Designing a minibinder against N-(5'-phosphoribosyl)anthranilate isomerase

The target is N-(5'-phosphoribosyl)anthranilate isomerase from Bacillus velezensis, an enzyme of tryptophan biosynthesis.

Target sequence: MKKPEVKYCGIRSKRDYELAAASGADYLGFIFAASKRRVTPGEVRKWKEKVLTDKKHVGVFVNETIENIAQIASDLALDVIQLHGDESPEDARRLRPLVRSEIWKALHHGEGTLRQMAQFAPAVDGYVIDSSVKGMRGGTGIAFSWARVPLYRKQAQNANKRCFIAGGVNPETITGLLRSRPCGIDLASGIEKNGQKDQTLIRLLEERMNHYVSISK

The starting binder has 64 residues and two helices: MRRIIRMIRRLIKELIKIAKRLIKLARSGGPGNPEEFRRKFREFFRVFQRLVRLIRVFIRRLRQ

This is the structural model for those sequences.
């Protein structure tokens, strides 16, 4: 199978940045909104000045003003702006001429998700779909949630958009997700130990991904 | 040192690929091509910015 793109999000220290920069990730994510993983643009700038990497940088925003998003994206030369709040397709359209970044919209997995993807398609370059499932009982929660991944993948592919799957992704669950053939995966806590990115978890995730990809045709 | 040179080579190859696509889009014409051209131009710019940053970090390390 084709290897999915990988995003490690919630990088909140120079050490985490160095680990992620040396990893197999394609995208490094930084949260500029209220979060236990929040960072400032200044912190990210300092790390970028010291660490050699050609990986892509994603800024995550929640209901931030278009002007401030554009400023930060320019200051950090962000490759991607991820809108993770209640932003509308019109907000994304207004942002487009102000930036050179790709624009992604985060959506929650649910009944309306395919419709929301269609509504955003003219305005964004991709999606991050949170596949977490509330209220699911027994051992079927994550697997049931990922049953819809092929539908999201096919709709995004048909519209020539990126599609990342987030929520419950870690070394224990990655093989199950890969059976749904995602185009991309996005994770933060699944490779963390004690609030920090963990090199052993990163290695394990990537070994399991690489193994699955090598034996799947 | 070898690692940074490989990164720079990869980015340069990507820039050339995008530039070839931009030239093809500019020559083909048509109503849908202006938006695809703008999208590809933004991509070219992003890759170029990554290359410039990488070179700046590399030069800074050589001066230490």
């Amino acid at each position: 199978m084709k290897k999915p793109e990988v995003k490690y999000c919630g990088i909140r220290s120079k050490r985490d940045y160095e680990l992620a920069a040396a990893s197999g990730a394609d995208y490094l994510g930084f949260i500029f909104a209220a979060s236990k993983r929040r960072v400032t643009p200044g912190e990210v700038r300092k790390w970028k000045e010291k660490v050699l990497t050609d990986k892509k940088h994603v800024g995550v925003f929640v209901n931030e003003t278009i002007e401030n998003i554009a400023q930060i994206a320019s200051d950090l030369a962000l490759d991607v702006i991820q809108l993770h709040g209640d932003e509308s397709p019109e907000d994304a359209r207004r942002l487009r001429p102000l930036v050179r970044s790709e624009i992604w919209k985060a959506l929650h997995h649910g009944e309306g998700t395919l419709r929301q993807m269609a509504q955003f398609a003219p305005a964004v370059d991709g999606y991050v779909i949170d596949s977490s499932v509330k209220g699911m009982r027994g051992g079927t929660g994550i697997a049931f949630s990922w049953a819809r991944v092929p539908l999201y993948r096919k709709q995004a592919q048909n519209a020539n958009k990126r599609c990342f799957i987030a929520g419950g992704v870690n070394p224990e669950t990655i093989t199950g997700l890969l059976r749904s053939r995602p185009c991309g995966i996005d994770l933060a806590s699944g490779i963390e130990k004690n609030g920090q990115k963990d090199q052993t978890l990163i290695r394990l995730l990537e070994e399991r991904m690489n193994h699955y990809v090598s034996i799947s045709k | 040192m070898r690692r940074i040179i490989r990164m720079i080579r990869r980015l340069i190859k990507e820039l050339i690929k995008i530039a070839k696509r931009l030239i093809k889009l500019a020559r083909s014409g048509g109503p849908g091509n202006p938006e695809e051209f703008r999208r590809k131009f933004r991509e070219f710019f992003r890759v170029f910015q990554r290359l410039v940053r990488l070179i700046r970090v590399f030069i800074r390390r050589l001066r230490q």

The site on the target runs from a helix end (K48 to K50) through a loop (V51 to K55) to the strand residue K56. Alongside lie A77, D79 and the stretch from R96 to E102. The binder's first helix faces L52 to D54, while its second spans the site.

All structures and binding effects here are predicted by computation, and none is measured. Each candidate is compared with the baseline, the best design so far.

Problem. What does L54->V, in the binder's second helix, do to the starting design?

Solution. The predicted effect is positive. Leucine touches target L52, and the shorter valine touches both L52 and target D54. Binder M7 also reaches L52 and binder R50 gains a hydrogen bond to the D54 backbone, although binder R61 loosens its contact with L52. The smaller side chain may let the helices settle closer to the loop. V54 enters the baseline.

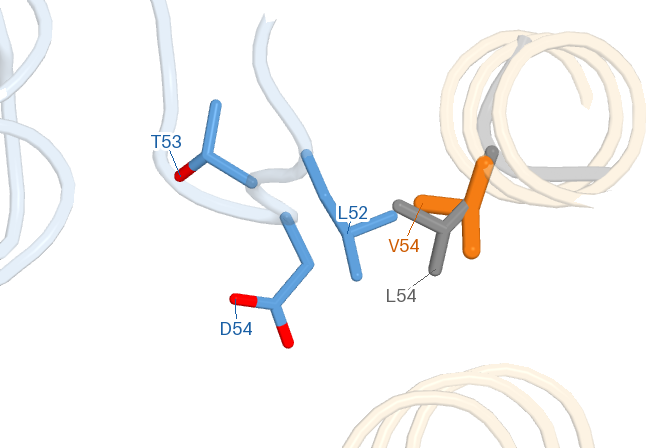
L54->V beside target L52, T53 and D54, with the old side chain gray, the new one orange and target residues blue. Dashes in these pictures mark polar contacts in a single prediction; the text goes by what most predictions agree on, which may be fewer bonds.

Problem. Suppose the second helix takes F45->E and R50->H. What follows?

Solution. The predicted effect is strongly negative, and the binder has no reliable placement. In the baseline, F45 rests against target R100, while R50 touches target K56 and forms a salt bridge with D79. Histidine is shorter and mostly uncharged, so it probably cannot keep that bridge, but either change could contribute.

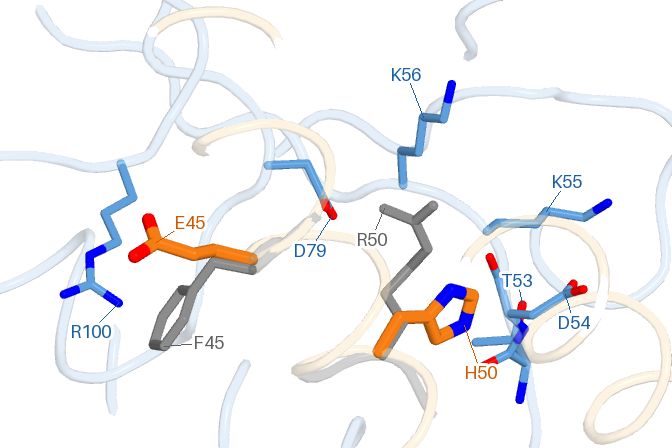
R50->H and F45->E laid onto the baseline pose, near target K56, D79 and R100.

Problem. How does a candidate fare with M7->L and K13->R in the first helix, plus Q49->D and R53->N in the second?

Solution. The predicted effect is large and negative, leaving the pose uncertain. Baseline M7 lies along target L52, T53 and D54, and K13 has no stable partner. Q49 touches target A77, while R53 hydrogen-bonds to the T53 backbone and sits against the like-charged K48. This candidate alone cannot tell us which change matters.

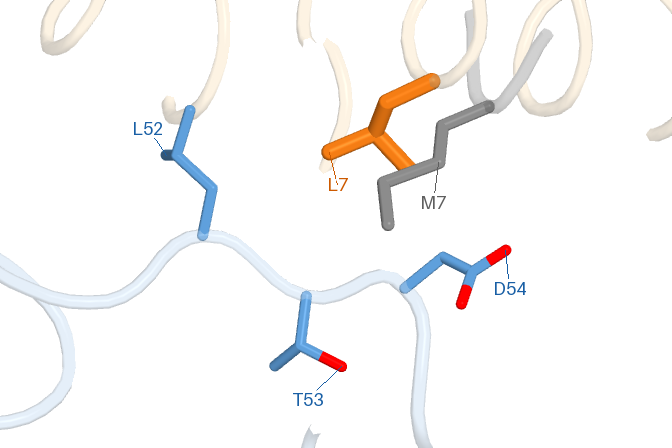
M7->L beside target L52, T53 and D54.

Problem. What happens with R46->E and Q49->L, both in the second helix?

Solution. No dependable pose emerges, and the predicted effect is sharply negative. R46 lies against target D79, R100 and S101, hydrogen-bonds to the R100 backbone and forms a salt bridge with E102. Glutamate would face two acidic residues with its own negative charge. Repulsion is plausible, though the leucine near target A77 may share the blame.

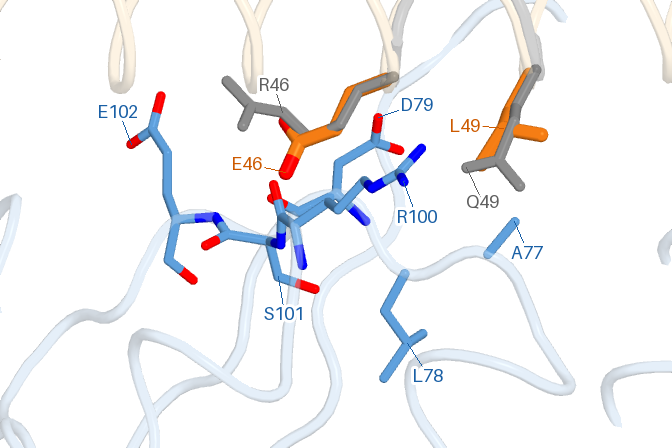
R46->E and Q49->L laid onto the baseline pose, near target A77, D79, R100 and E102.

Problem. Now take P34->Q and R61->Q, at opposite ends of the second helix. What do you expect?

Solution. Together they have a positive predicted effect. R61 only grazes target K50, V51 and L52, whereas Q61 hydrogen-bonds to the K50 backbone. Binder V57 gains contact with target E49, and V54 loses L52. Position 34 has no stable target contact with either residue. Shedding a positive charge near a lysine may help, as may replacing a helical proline, and we cannot separate the two. Both changes join the baseline.

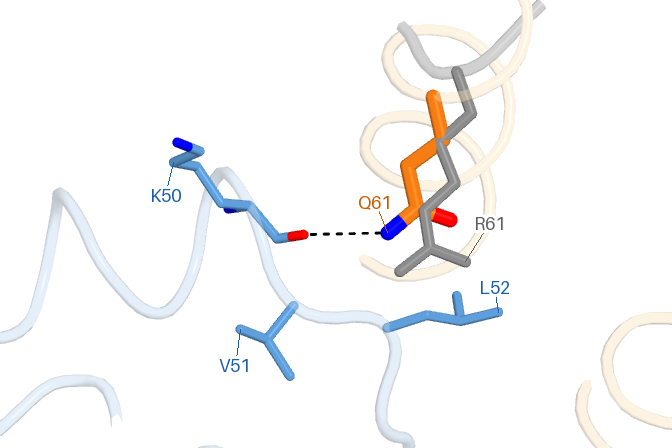
R61->Q beside target K50, V51 and L52.

Problem. What about G30->S, in the loop between the binder's helices?

Solution. The predicted effect is neutral. Neither residue has a lasting target contact, and binder V54 regains target L52 without evident benefit. The baseline keeps glycine.

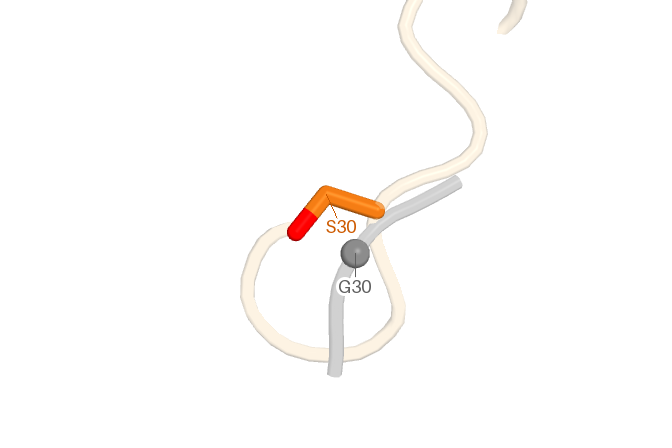
G30->S, with no target residue close enough to draw.

Problem. Pair R3->W in the first helix with R46->H in the second. Where does that lead?

Solution. It leads to a strongly negative predicted effect and an unresolved placement. R3 only brushes target A21, A22 and L52. R46 has more to lose, since histidine lacks the reach and dependable charge that suit its bridge to target E102. The bulky tryptophan could also interfere.

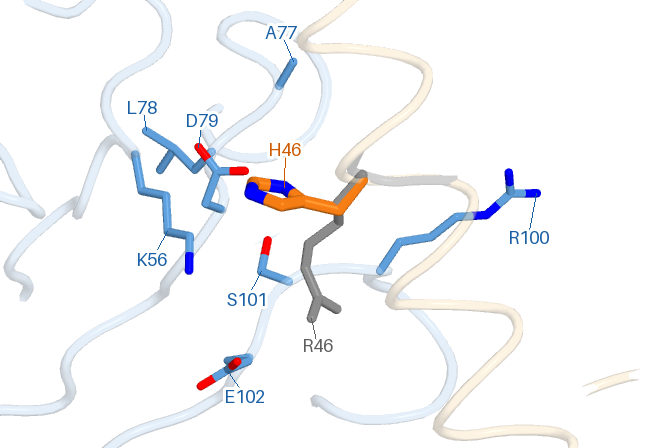
R46->H laid onto the baseline pose, near target D79, R100, S101 and E102.

Problem. How do R3->Y, I4->W, R42->D and V54->I act together?

Solution. Their predicted effect is heavily negative, with no trustworthy pose. Baseline I4 touches target L52, with R3 close by, and V54 touches target D54, so larger side chains may crowd the loop. R42 rests on target R100 near R96, where an acid looks attractive on charge alone. Any such benefit is hidden in this combination.

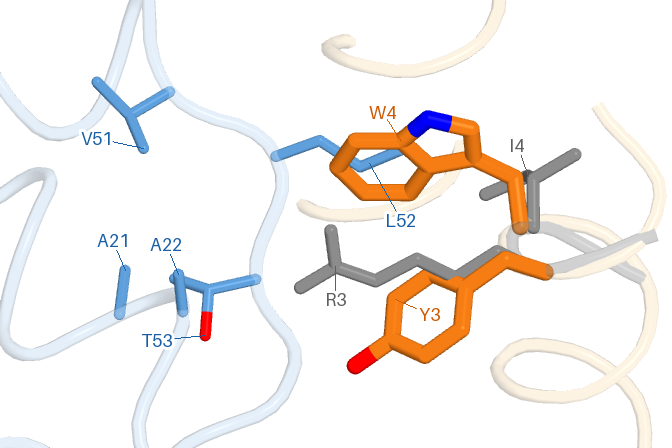
R3->Y and I4->W laid onto the baseline pose, near target A21, A22 and L52.

Problem. Consider I4->L, R10->N, R42->H and V54->T, two changes in each helix. What is the result?

Solution. The predicted effect is very negative, and the binder's position is uncertain. Neutral asparagine cannot keep the salt bridge from R10 to target D54, and threonine makes the contact from position 54 more polar. The residues touching target L52 and R100 change too, so weakened support for D54 is only one possible cause.

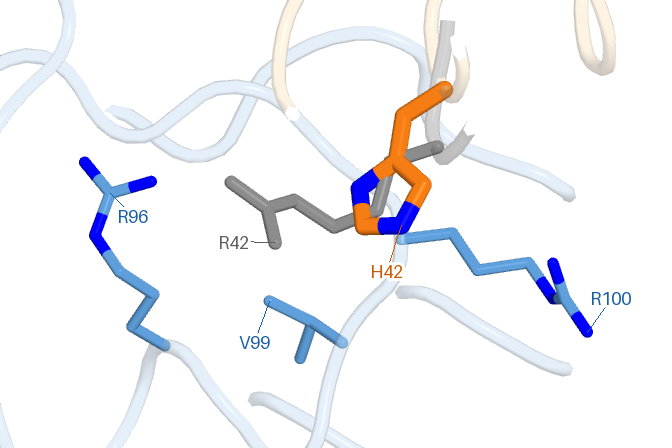
R42->H beside target R96, V99 and R100.

Problem. Does reversing a charge in the first helix, with K17->E, make a difference?

Solution. The predicted effect is negligible. Position 17 makes no persistent target contact with either charge, which probably explains its tolerance. Binder V54 picks up target L52, but the baseline stays as it is.

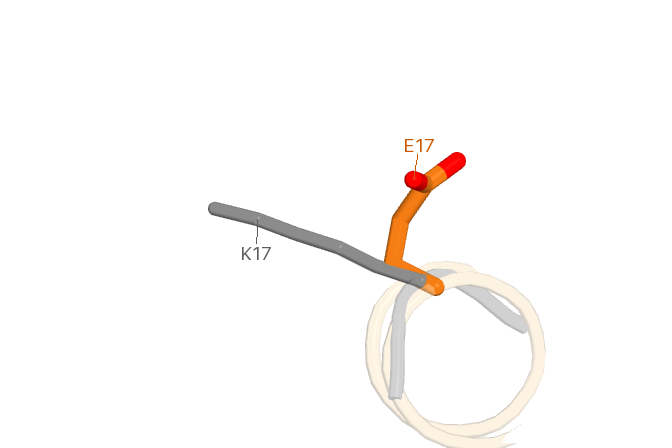
K17->E, with no target residue near enough to show.

Problem. What does R50->L do by itself in the second helix?

Solution. Its predicted effect is strongly negative, and no convincing pose remains. Leucine offers hydrocarbon surface to target K56, but it cannot form arginine's salt bridge with D79. This isolated change, consistent with the earlier histidine, suggests that position 50 needs a long, positive side chain.

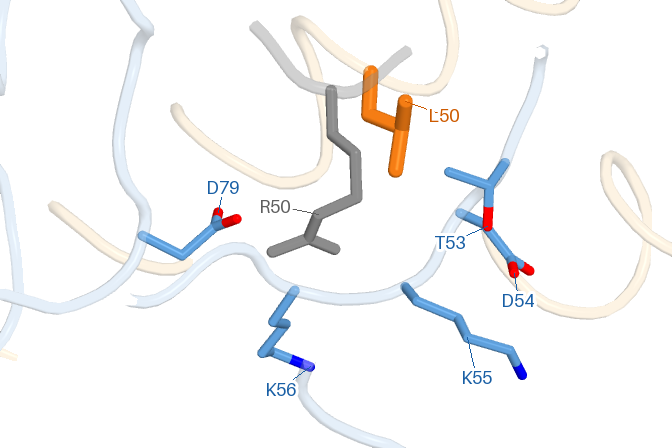
R50->L near target D54, K56 and D79.

Problem. Next come R3->Q, M7->I and R10->K in the first helix, with V57->A in the second. How do they fare?

Solution. The predicted effect is large and negative. K10 keeps the bridge to target D54, but Q3 has no stable contact, I7 loses target L52 and T53, and A57 loses E49. Binder R46 gains a bridge to D79 but stops resting on R100, while R50 loses K56 and V54 loses D54. The thinner packing suggests that preserving charge is not enough.

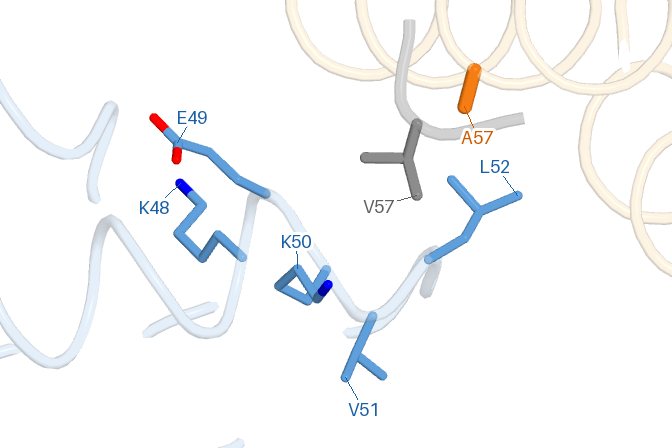
V57->A beside target E49, V51 and L52.

Problem. Try M7->R alone, in the first helix. What happens?

Solution. A strongly negative effect is predicted, without a reliable pose. Arginine might seem a good partner for target D54, but methionine also covers L52 and T53. A large charged group probably fits poorly in that close packing.

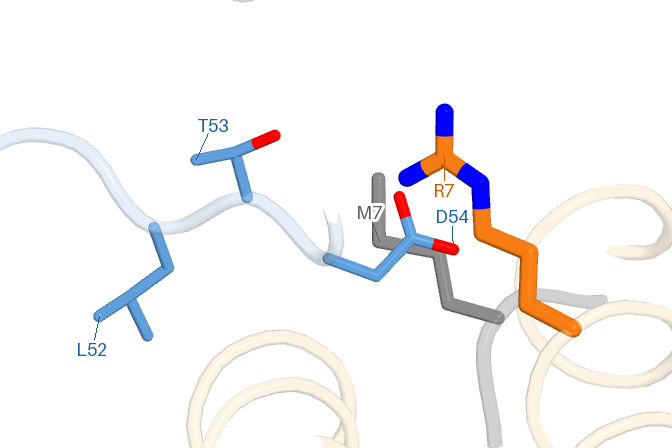
M7->R beside target L52, T53 and D54.

Problem. What if R10->H in the first helix accompanies V54->K in the second?

Solution. The placement becomes uncertain and the predicted effect is sharply negative. Both baseline residues meet target D54, R10 through a salt bridge and V54 through packing. Histidine probably weakens the bridge, and lysine may be too long and polar for valine's space. Their separate contributions are unknown.

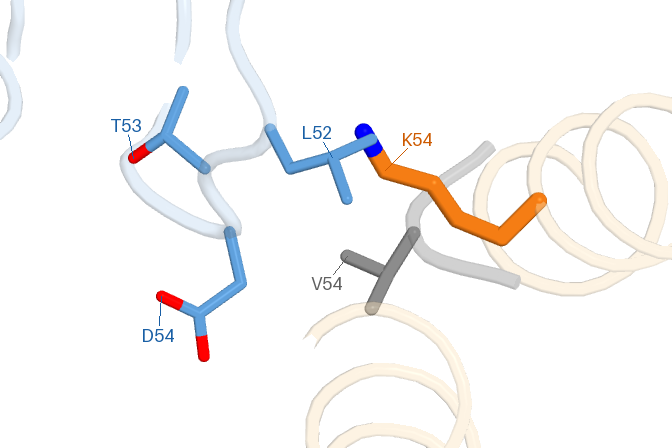
V54->K beside target L52, T53 and D54.

Problem. How does the binder respond to L11->R in the first helix, with R42->Y, R46->N and R53->N in the second?

Solution. The predicted effect is strongly negative. R11 turns a faint contact with target D54 into a salt bridge, and Y42 keeps contact with R100. N46, however, retains only the hydrogen bond to the R100 backbone, losing its packing and the E102 bridge. N53 loses the T53 hydrogen bond and just skims K48, while binder R39 comes near the like-charged R96. The losses at position 46 are a plausible cause, though not an isolated one.

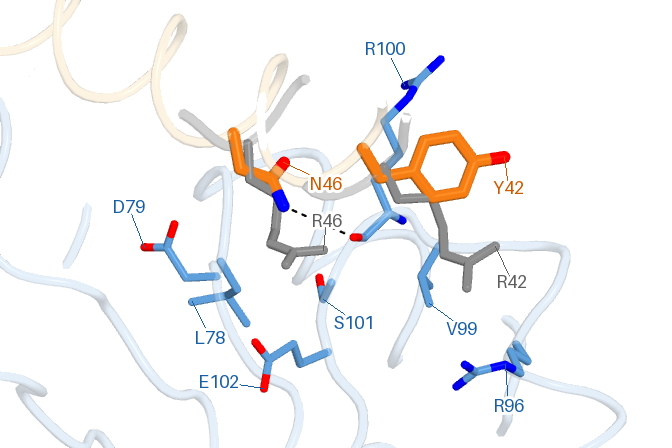
R46->N and R42->Y near target D79, R96, R100 and E102.

Problem. And M7->H, on its own in the first helix?

Solution. Here the predicted effect is heavily negative, and the pose is unresolved. A rigid, polar ring probably cannot follow target L52, T53 and D54 as methionine does. Since the leucine and isoleucine candidates also fare poorly, albeit with other changes, a flexible, unbranched, nonpolar chain may be what fits.

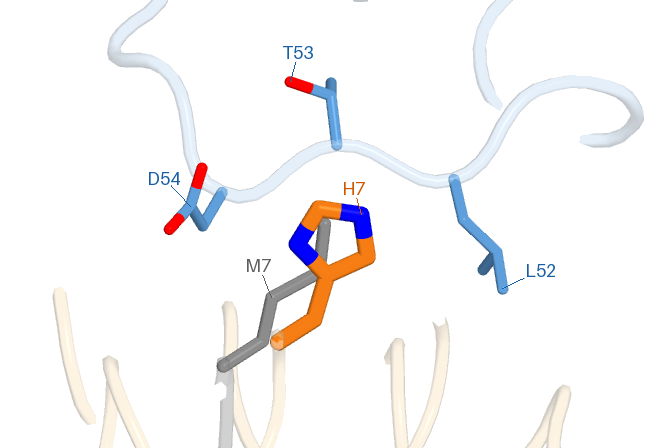
M7->H beside target L52, T53 and D54.

Problem. What comes of I4->A in the first helix, with F45->G, Q49->D and R53->N in the second?

Solution. The predicted effect is positive. A4 still touches target L52, while G45 gives up most contact with R100. D49 forms a salt bridge with R100 and sits more firmly against A77. N53 sacrifices the T53 hydrogen bond but removes a positive charge beside K48, and binder R60 gains packing against E49. Better charge matching may explain the gain, although no change is isolated. All four enter the baseline.

Q49->D and R53->N also appear in the earlier candidate with M7->L and K13->R. That now casts suspicion on M7->L, though the backgrounds differ.

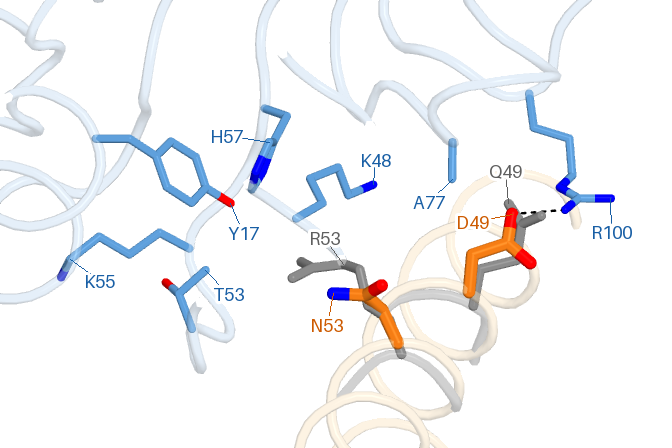
R53->N and Q49->D near target K48, T53, A77 and R100.

Problem. What do R3->H, R42->Y, G45->W and N53->T do to this baseline?

Solution. Their predicted effect is negative. Y42 and W45 both rest on target R100, T53 of the binder just grazes K48, and H3 has no stable contact. Binder E35 gains a bridge to target R96, but R38 and R39 approach that same positive charge. A4 loses L52 and D49 loses A77. The aromatic rings may shift the binder enough to cost more than they add.

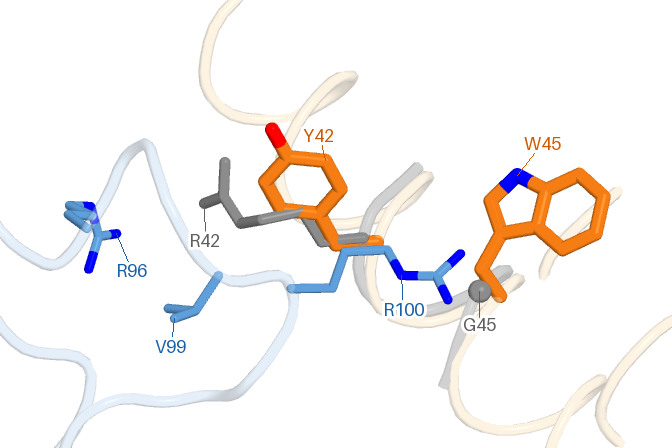
R42->Y and G45->W beside target R96, V99 and R100.

The best design overall carries I4->A, P34->Q, F45->G, Q49->D, R53->N, L54->V and R61->Q. It is predicted to bind far better than the start, with a confidently modelled interface.

Final sequence: MRRAIRMIRRLIKELIKIAKRLIKLARSGGPGNQEEFRRKFREFGRVFDRLVNVIRVFIRQLRQ

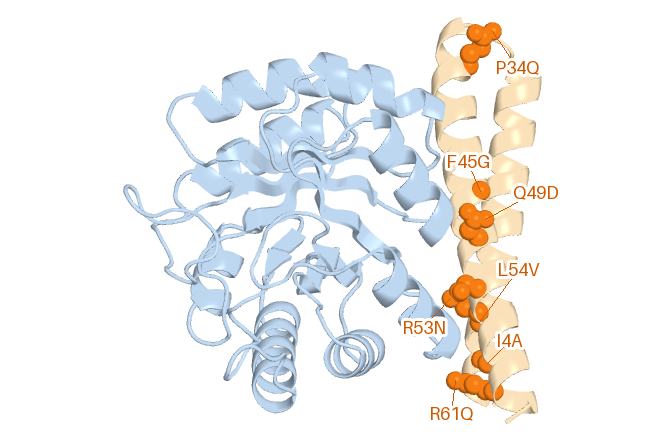
The final complex, with the target pale blue, the binder pale orange and side chains that differ from the start as orange spheres.

What does this target want from a binder? The predictions favor compact, nonpolar packing around its E49 to D54 stretch, supplied by binder A4, M7, V54 and V57. They also favor arginines facing its acids, with R10 at D54, R46 at E102 and R50 at D79. Single changes support M7, R50 and V54 most directly, while the rest depends on contacts and combined changes.

Near the target's positive residues, the favored design places acidic D49 by R100 and neutral residues at 53 and 61, although it retains R42 near R96. Binder positions 17 and 30 tolerate the changes tried. The predictions argue against charged or ring-shaped polar residues at 7, against replacing the arginines that form salt bridges and, more tentatively, against added bulk at 3, 4, 45 and 54.